The target is the UPF0342 protein DCD97_07020 from a Bacillota bacterium, and the binder is a minibinder of 68 residues.

Target sequence: MNVYDYAHALSKAIRASSEYRDFKKALENLEKDSAAKEMLSDFRKNQWELQQQKLSGQEISSEQEQRLSRAWEIIKLNMVIKEYLETEYRFSVMLADIQKIIGEPLEEVAALEKEKTRPEQSQSEEQQKE

Starting binder, which serves as the first template: SELKEALRRQAENYIEIMRPRLPGDDFKRFEAMIQNIVDEADDEDDDSTISQAFSALFQLYLEALANA

This is the structural model for those sequences.
Amino acid sequence: MNVYDYAHALSKAIRASSEYRDFKKALENLEKDSAAKEMLSDFRKNQWELQQQKLSGQEISSEQEQRLSRAWEIIKLNMVIKEYLETEYRFSVMLADIQKIIGEPLEEVAALEKEKTRPEQSQSEEQQKE
Amino acid sequence: SELKEALRRQAENYIEIMRPRLPGDDFKRFEAMIQNIVDEADDEDDDSTISQAFSALFQLYLEALANA
């Protein structure tokens, strides 16, 4: 099999995984529950707005941060949201692990590009950021 | 701790995944948003804040993929 055949096989394996299936089912259940969907959407809108304030250099009060943290804990009491967030995490970890594996050849090339000036001058500390 | 290190590792993974997929200015913005989330979580010891950060990272990643 060539490299593209393996890539297609990996995509098929991801779709067959419990991580993907569980997340997809949880997402479907969330879409059916308008109250849960609205709660999560409202939380994410507030989260997004706070992120934009931080990027613009605006000061963020501890009260704003605590309010968002409390809202997070409250929405997780909803079982549809809880299941969605738990499956989201598991799926995200699987994807990151897969991407790390696939990315290793590129990281090796990047390391070689960084070392094209003989490492004799840099033997002490910054060998690599792999 | 271990959760913070896992969060930082996940953030690095998303950054490297998106580096070849986003044009330069879009990538800089994405990287800045990811780094802000990690930096805020590093200042906290609260598991709720760290858990929130994991979800925020994933949502940024999904939005970047959808718009790439």
């Amino acid at each position: 099999m060539n490299v593209y055949d393996y890539a297609h096989a990996l995509s098929k394996a991801i779709r067959a995984s419990s991580e993907y299936r569980d997340f997809k089912k949880a997402l479907e259940n969330l879409e059916k529950d308008s109250a849960a969907k609205e709660m999560l959407s409202d939380f994410r809108k507030n989260q997004w707005e706070l992120q934009q304030q931080k990027l613009s250099g605006q000061e963020i009060s501890s009260e704003q941060e605590q309010r968002l943290s409390r809202a997070w804990e409250i929405i997780k009491l909803n079982m549809v949201i809880k299941e969605y967030l738990e499956t989201e995490y598991r799926f995200s970890v699987m994807l990151a692990d897969i991407q790390k594996i696939i990315g290793e050849p590129l990281e090796e090339v990047a390391a070689l590009e960084k070392e094209k000036t003989r490492p004799e001058q840099s033997q002490s500390e910054e060998q690599q950021k792999e | 701790s271990e959760l913070k290190e896992a969060l930082r590792r996940q953030a690095e993974n998303y950054i490297e995944i998106m580096r070849p997929r986003l044009p330069g200015d879009d990538f800089k913005r994405f990287e800045a948003m990811i780094q802000n989330i990690v930096d805020e979580a590093d200042d906290e010891d609260d598991d709720s804040t760290i858990s929130q950060a994991f979800s925020a990272l994933f949502q940024l990643y999904l939005e970047a993929l959808a718009n790439a």

Both the bound structures and the rankings below are computed, by a model that predicts each interface and scores it; none of them is measured.

The first design carries two replacements, Tyr14Phe in helix 1 and Gln52Leu in helix 3. In the template, Tyr14 only grazes the target's Ser92, while Gln52 lies against the target's Phe43 and Trp72. The design ranks level with the template, which is kept. Neither new side chain is placed dependably by the model, so no new contacts can be read. Leucine is greasy enough to suit the two aromatic residues, but it gives up glutamine's capacity for hydrogen bonds, and these effects may offset each other.

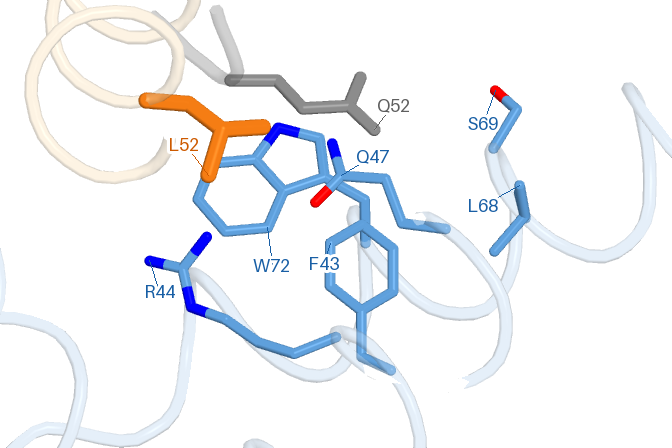
Binder replacement Gln52Leu, with the old side chain in gray, the new one in orange and the target's Phe43, Arg44, Gln47, Leu68, Ser69 and Trp72 in blue. In every panel, a dashed line is a polar contact in that particular model; the discussion ignores those that don't recur across predictions.

In the next design, Phe58Ile alters a helix 3 residue whose ring rests on the target's Glu88 and Ser92. The design ranks lower than the template and is set aside. The position of Ile58 is uncertain in the model, so the loss cannot be traced to particular contacts. A likely reason is that isoleucine is smaller than phenylalanine and has no aromatic ring, so it covers less of the surface.

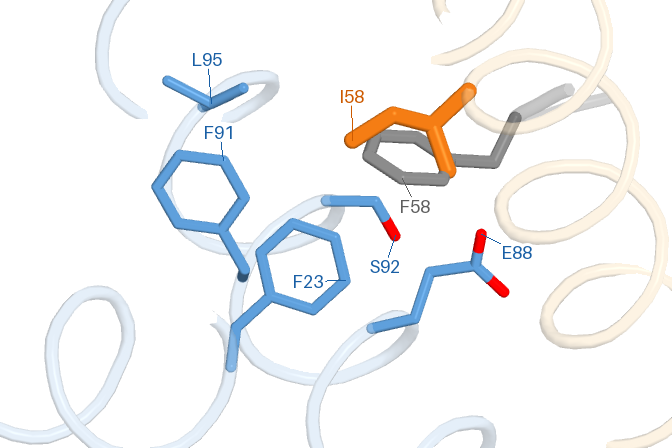
Binder replacement Phe58Ile near the target's Phe23, Glu88, Phe91, Ser92 and Leu95.

Arg21Asn in helix 1 and Glu40Tyr in helix 2 are tried together. Arg21 makes only slight contact with the target's Gln99. Glu40 forms a salt bridge with the target's Lys54 and lies against it, but it also sits near the target's Glu65, which has the same charge. The pair ranks about even with the template, so the template stands. Asn21 has no lasting contact with the target, Tyr40 now rests against Glu65, and the hydrogen bond from the binder's Met33 backbone to the target's Gln51 disappears. Tyr40 gives up an attraction to Lys54 but also relieves a repulsion from Glu65, which may be why little changes overall.

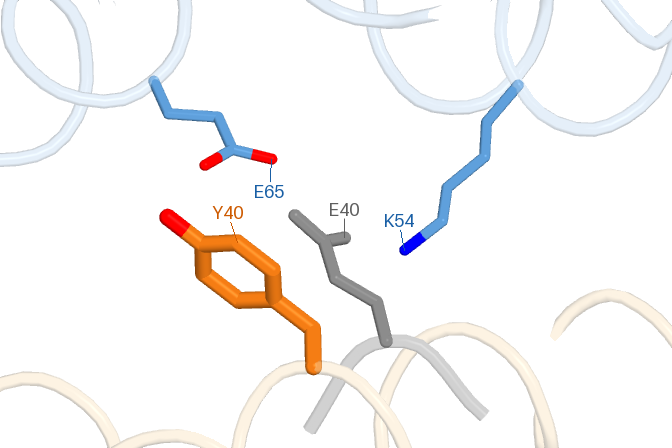
Binder replacement Glu40Tyr beside the target's Lys54 and Glu65.

The following design pairs Glu40Asp with Phe54Ala. Glu40 is again the partner of the target's Lys54, and Phe54, in helix 3, lies on the target's Tyr89. This design ranks lower, and the template is retained. Neither replacement has a reliable modelled position, and the two effects cannot be separated. Aspartate keeps the negative charge on a shorter side chain, whereas alanine removes the whole ring at position 54, so the loss of aromatic surface is a plausible contributor.

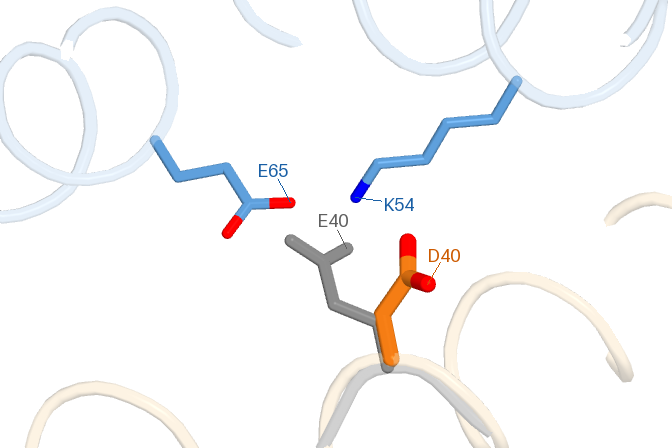
Binder replacement Glu40Asp, laid onto the earlier design's pose, with the target's Lys54 and Glu65.

Gln10Leu in helix 1 is then combined with Gln59Asp in helix 3. The side chain of Gln10 hydrogen-bonds to the backbone of the target's Ser92. Gln59 hydrogen-bonds to the target's Arg44 and Glu88 and also lies against Arg44. The design ranks lower and is not carried forward. The model is unsure of both new side chains. Leucine cannot make the hydrogen bond that Gln10 makes, and aspartate brings a negative charge near Glu88, though also near the oppositely charged Arg44; either replacement could account for the drop.

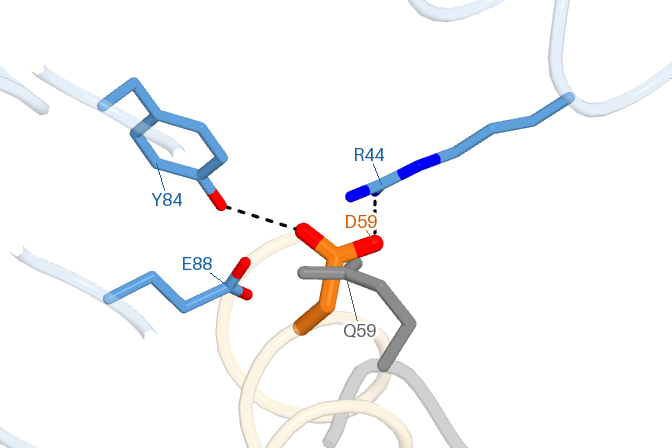
Binder replacement Gln59Asp near the target's Arg44, Tyr84 and Glu88.

Met33His changes a helix 2 residue that rests on the target's Gln51 and Leu55 while its backbone hydrogen-bonds to Gln51. The design ranks on a par with the template, which stays in place. His33 still reaches both Gln51 and Leu55, although the backbone hydrogen bond is no longer seen. The retained contacts probably explain why this more polar side chain is tolerated.

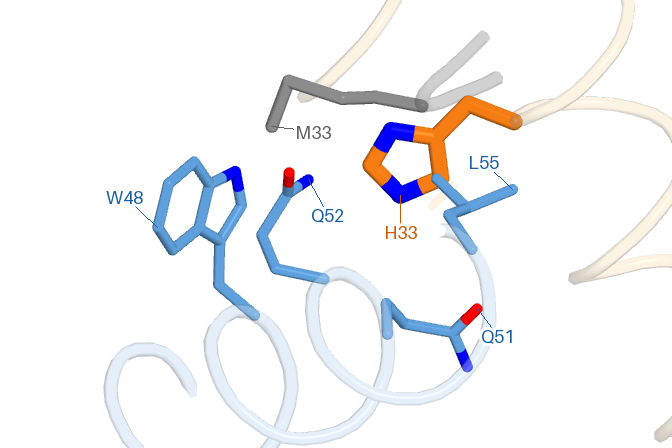
Binder replacement Met33His with the target's Trp48, Gln51, Gln52 and Leu55.

Ser51Asn is made in helix 3, where Ser51 has only marginal contact with the target's Trp72 and Lys76. The outcome is a tie with the template, and the replacement is not kept. Asn51 lightly meets the target's Tyr89 instead. Elsewhere the binder's Leu3 gains contact with Tyr89, while Met33 loses Leu55. One small polar residue has taken the place of another, and it covers little more of the target, which fits the unchanged rank.

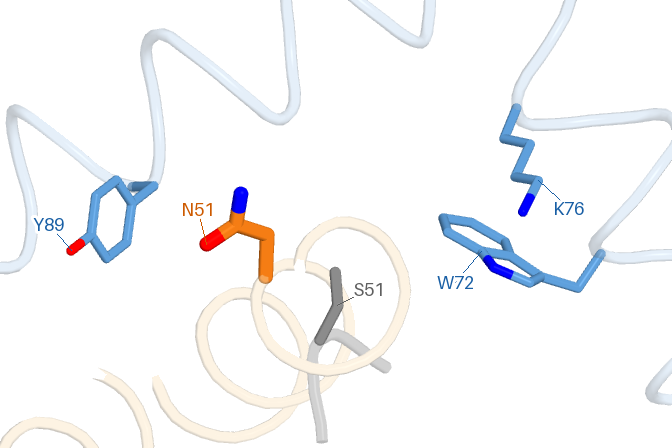
Binder replacement Ser51Asn near the target's Trp72, Lys76 and Tyr89.

Tyr14Phe now appears alone, removing only the hydroxyl group from a helix 1 residue that skims the target's Ser92. By itself it ranks lower, and the template is unchanged. The placement of Phe14 is not dependable. The lost hydroxyl may matter, but the slight contact with Ser92 does not explain the result, nor why the same replacement ranks level when Gln52Leu accompanies it.

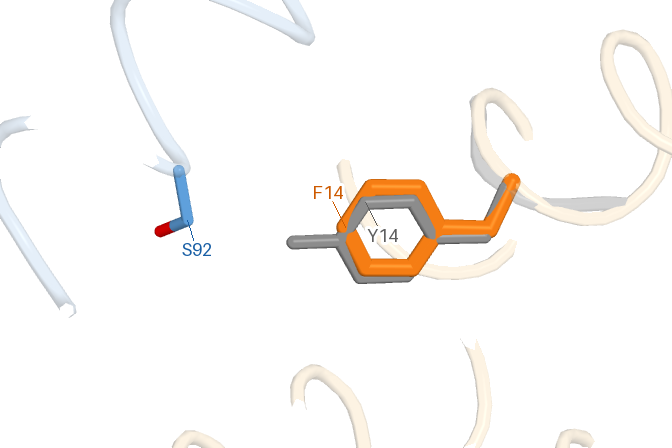
Binder replacement Tyr14Phe, laid onto the earlier design's pose, beside the target's Ser92.

Two helix 1 residues change together in Gln10Met and Tyr14Trp. Gln10 holds its side-chain hydrogen bond to the backbone of the target's Ser92, and Tyr14 touches the same residue faintly. The design ranks lower, leaving the template as it was. Neither new side chain is confidently positioned. Methionine, like leucine, cannot replace glutamine's hydrogen bond, while tryptophan is bulkier than tyrosine; the pair does not show which counts more.

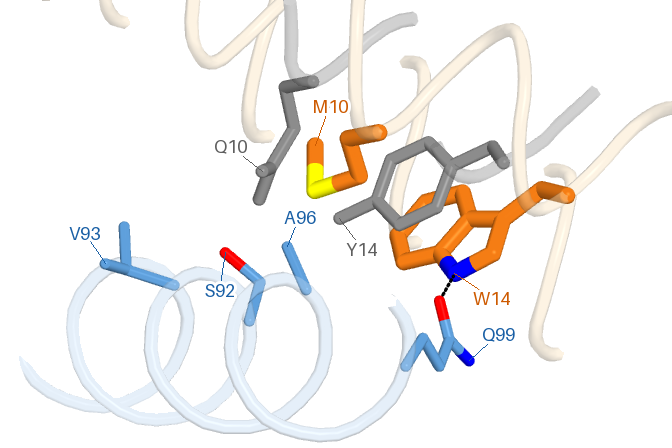
Binder replacements Gln10Met and Tyr14Trp near the target's Ser92, Val93, Ala96 and Gln99.

Tyr14Lys puts a flexible, positively charged side chain where the tyrosine ring grazes the target's Ser92. This design also ranks lower and goes no further. The model does not settle on a position for Lys14. Losing the ring may contribute, but it cannot be the whole account, because Phe14 keeps a ring and ranks lower too.

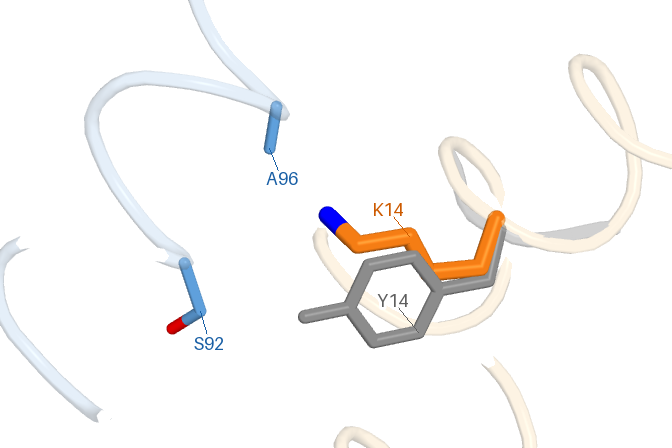
Binder replacement Tyr14Lys, laid onto the earlier design's pose, with the target's Ser92 and Ala96.

Ser51Phe returns to the helix 3 position where serine has slight contact with the target's Trp72 and Lys76. The design ranks far higher and becomes the new template. Phe51 lies against the target's Glu86 and Tyr89. Around it, the binder's Asn13 reaches the target's Lys100, Asp46 forms a salt bridge with Lys76, and Thr49 hydrogen-bonds to Trp72; Ser48 loses its hydrogen bond to Glu73, and Glu40 is no longer close to Glu65. The likeliest reason is that a large aromatic side chain buries surface beside Tyr89 that serine and asparagine are too small to cover.

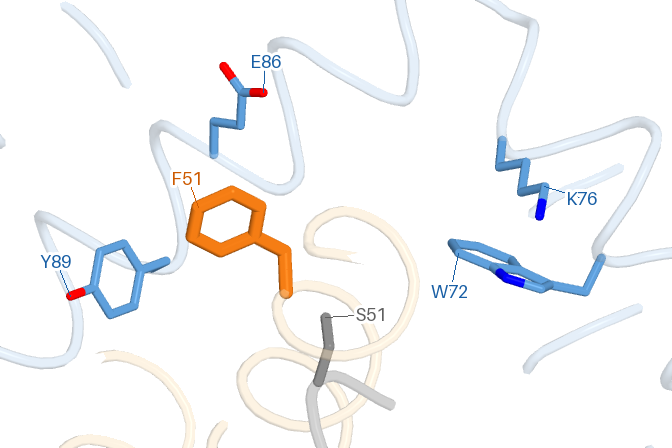
Binder replacement Ser51Phe with the target's Trp72, Lys76, Glu86 and Tyr89.

With Phe51 in place, Asn13Val in helix 1 is joined to Ala56Phe in helix 3. Asn13 hydrogen-bonds to the target's Lys100 and lies along it, while Ala56 scarcely meets the target's Gln47. The pair ranks higher, and both replacements are carried forward. Val13 now contacts the target's Gln99, and Phe56 covers Gln47 and Gln51. The binder's Gln10 exchanges its bond to the Ser92 backbone for one to the Ser92 side chain and moves from Val93 to Ala96; Asn36 gains a hydrogen bond to Gln51, and Asp46 loses its salt bridge with Lys76. The added surface of Phe56 probably helps, but the share due to each replacement is unknown.

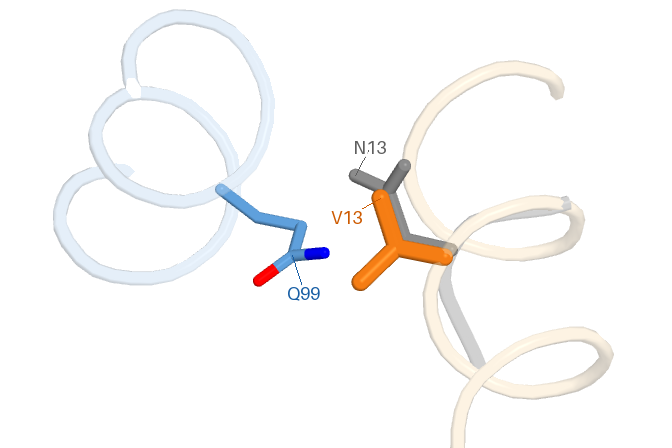
Binder replacement Asn13Val, with the old binder laid onto the new pose, beside the target's Gln99.

Phe54Met keeps a sizable, greasy side chain in helix 3 but removes the ring that lies on the target's Tyr89. The design ranks lower than the template, which is retained. Met54 still touches Tyr89, so the contact survives in a different form. Elsewhere, the binder's Ile37 gains Gln51, while Gln10 loses Ala96 and Met33 loses both Trp48 and its backbone hydrogen bond to Gln51. An aromatic ring may simply suit Tyr89 better than a flexible chain does.

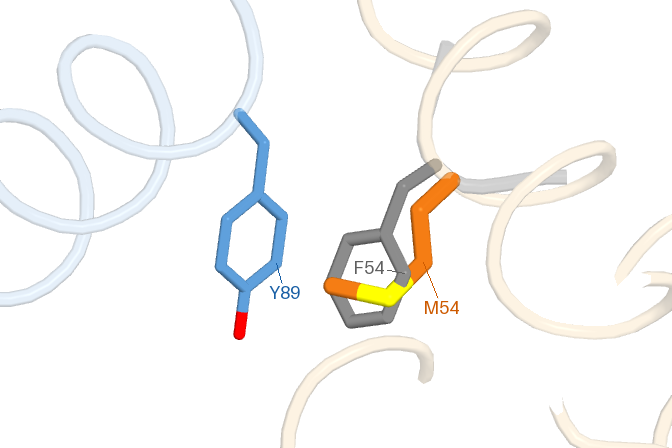
Binder replacement Phe54Met against the target's Tyr89.

Phe51Leu and Phe56Gln, both in helix 3, are then made together. Phe51 rests on the target's Tyr89, and Phe56 on Gln47 and Gln51. The design ranks about equal to the template, which is kept. Leu51 touches Glu86 and Tyr89, and Gln56 both hydrogen-bonds to Gln47 and lies against it. The binder's Leu3 gains Tyr89, Gln10 returns to the Ser92 backbone and Val93, and Val13 loses Gln99. Leucine still offers a greasy surface and glutamine suits a polar neighbor, so the pair may preserve enough, though one change could be masking the other.

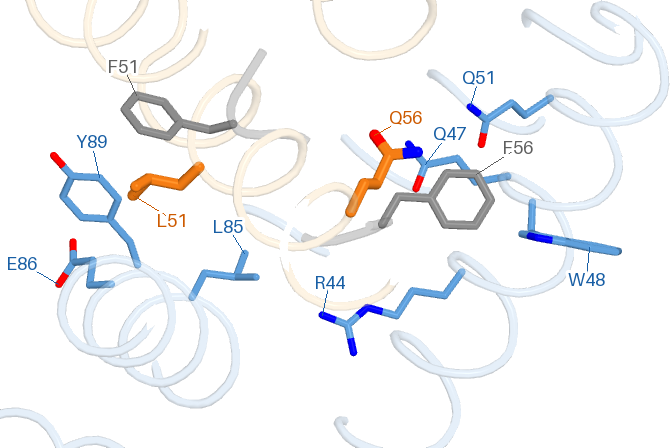
Binder replacements Phe56Gln and Phe51Leu near the target's Arg44, Gln47, Trp48, Gln51, Leu85, Glu86 and Tyr89.

Asn36Ser in helix 2 is paired with Gln59Phe in helix 3. Asn36 hydrogen-bonds to the target's Gln51 and lies against Gln51 and Leu55; Gln59 rests on the target's Arg44. The pair ranks higher and forms the next template. Ser36 keeps its hydrogen bond to Gln51 and its contact with Leu55, and Phe59 still covers Arg44. The binder's Met33 and Ile37 now touch Gln51, and Phe56 reaches Trp48, whereas the Met33 backbone bond to Gln51, the Gln52 bond to Gln47 and the contact of Leu60 with Trp48 are lost. An aromatic ring can sit favorably beside a positive charge, which may favor Phe59, but the two replacements are not tested apart.

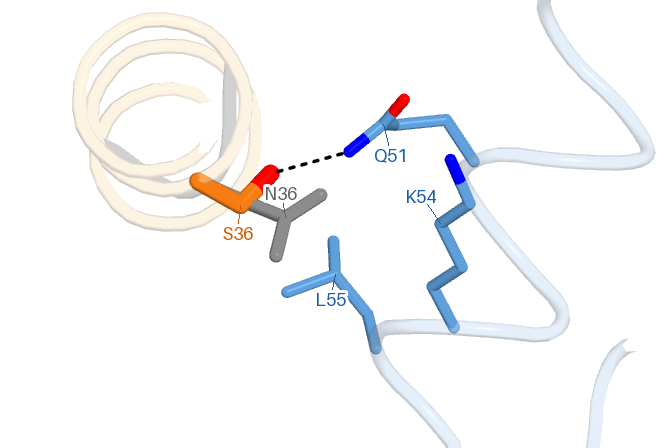
Binder replacement Asn36Ser with the target's Gln51, Lys54 and Leu55.

Tyr14Pro is placed in helix 1, where Tyr14 still only brushes the target's Ser92. The design ranks lower and is dropped. Pro14 has no lasting contact with the target. The binder's Phe58 gains Leu95, but Gln10 loses both its hydrogen bond to Ser92 and its contact with Ala96. Proline fits poorly within a helix, so a disturbance of helix 1 is a reasonable explanation.

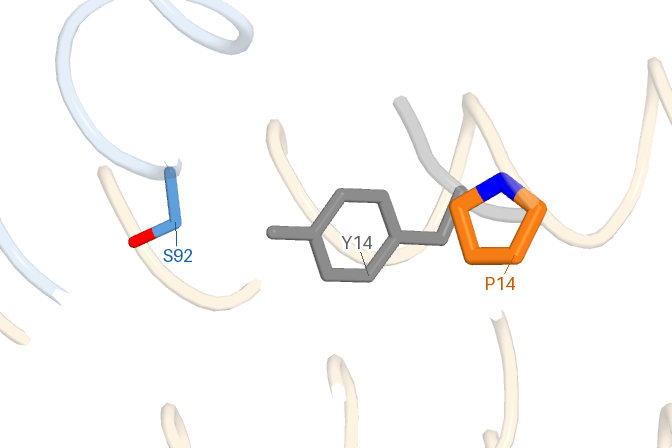
Binder replacement Tyr14Pro near the target's Ser92.

Ala6Gln lengthens a side chain near the start of helix 1, where alanine makes no lasting contact with the target. The design ranks higher and replaces the template. Gln6 lies against the target's Val93 and hydrogen-bonds to Asp97, and the binder's Gln52 regains its hydrogen bond to Gln47. The gain probably comes from a longer polar side chain that can reach a charged partner alanine cannot engage.

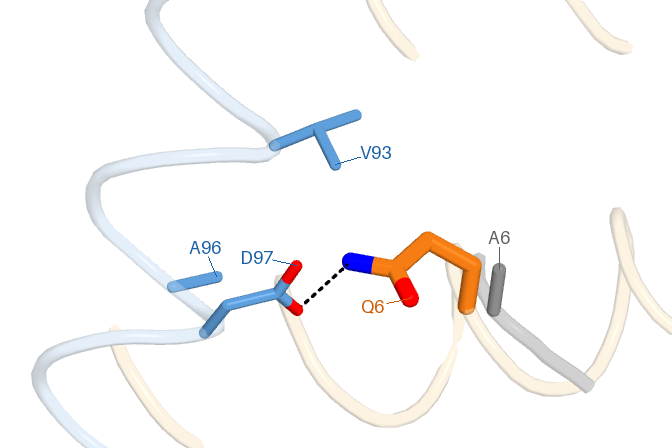
Binder replacement Ala6Gln with the target's Val93, Ala96 and Asp97.

Ser48Asp and Gln52Asn form another helix 3 pair. Ser48 hydrogen-bonds to the target's Trp72, Glu73 and Lys76, and its backbone also bonds to Trp72. Gln52 lies against Phe43 and Trp72 and hydrogen-bonds to Gln47. The design ranks much the same as the template, which remains in use. Asp48 keeps a hydrogen bond to Trp72 and gains a salt bridge with Lys76, but loses Glu73; Asn52 keeps Gln47 and Trp72 but loses Phe43. Attraction to Lys76 may be balanced by the contacts given up.

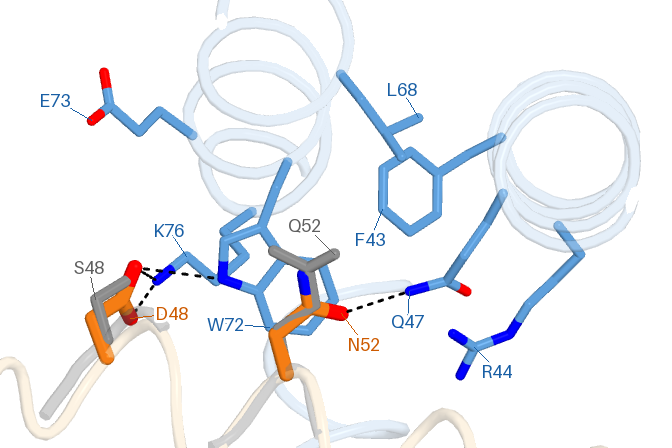
Binder replacements Gln52Asn and Ser48Asp near the target's Phe43, Arg44, Gln47, Leu68, Trp72, Glu73 and Lys76.

Phe58Ile is tested again in the altered interface, where Phe58 now touches the target's Phe23, Glu88, Phe91 and Ser92. It ranks lower, as it does in the starting binder, and the template is kept. Ile58 holds on to Glu88 and Ser92 but loses both target phenylalanines. The binder's Leu3 gains Tyr89 and Phe51 gains Trp72, while Gln10 shifts its bond to the Ser92 backbone and loses Ala96, and Ser48 loses its backbone bond to Trp72. The smaller, non-aromatic side chain probably fills this greasy pocket less well.

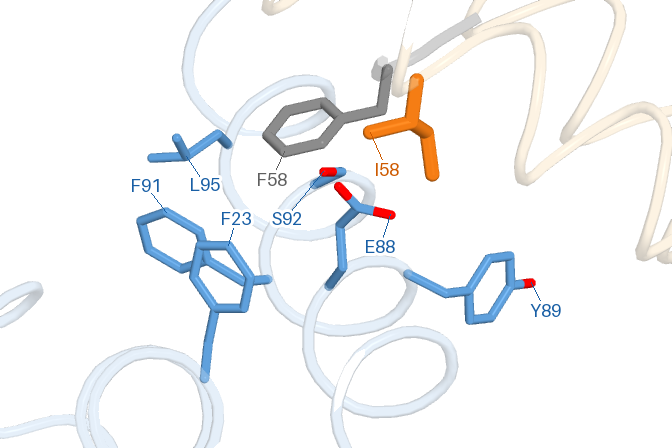
Binder replacement Phe58Ile with the target's Phe23, Glu88, Tyr89, Phe91, Ser92 and Leu95.

The best design overall is therefore the one completed by Ala6Gln. It combines Ala6Gln, Asn13Val, Asn36Ser, Ser51Phe, Ala56Phe and Gln59Phe, and it ranks far higher than the starting binder.

Final binder: SELKEQLRRQAEVYIEIMRPRLPGDDFKRFEAMIQSIVDEADDEDDDSTIFQAFSFLFFLYLEALANA

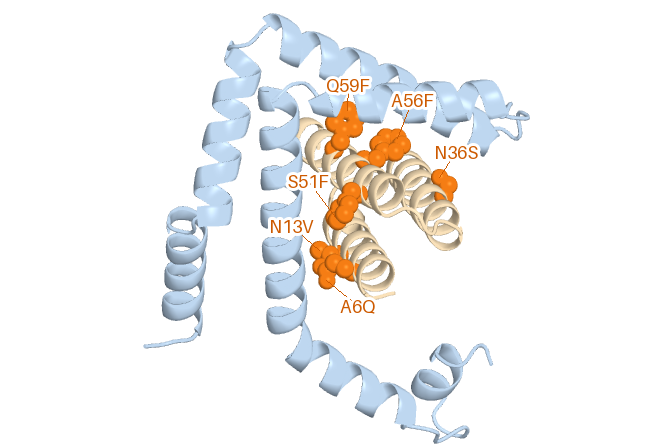
The whole final complex, with the target in pale blue, the binder in pale orange and the side chains that differ from the start as orange spheres.

What the predictions favor for this target is a helix 3 rich in large, greasy side chains. Phenylalanine is preferred at binder position 58, against the target's Phe23 and Phe91, since isoleucine ranks lower in both settings tried. It is also preferred at position 54, against Tyr89, where methionine alone ranks lower. Position 51 calls for bulk beside Tyr89: phenylalanine brings a large gain over serine and asparagine brings none, while leucine may serve if the change made alongside it is not hiding a loss. Phenylalanine at 56, over Gln47, Trp48 and Gln51, and at 59, over Arg44, belongs to pairs that rank higher, so the credit for each remains shared.

Polar side chains are favored where the target offers a partner. Glutamine at position 6 meets Asp97, and glutamine at position 10 meets Ser92; the greasy replacements at 10 rank lower, though only in company with other changes. Serine at 36 keeps a hydrogen bond to Gln51, and serine or aspartate at 48 can engage Trp72 and Lys76. Positions 33 and 52 appear more forgiving. Glutamate at 40 pairs with Lys54, but its importance is not isolated.

The predictions advise against trimming the rings at 54 and 58, and against leaving a small polar residue at 51. They also advise keeping Tyr14: phenylalanine, lysine and proline each rank lower there when tried alone, even though its contact with the target is too slight to explain why.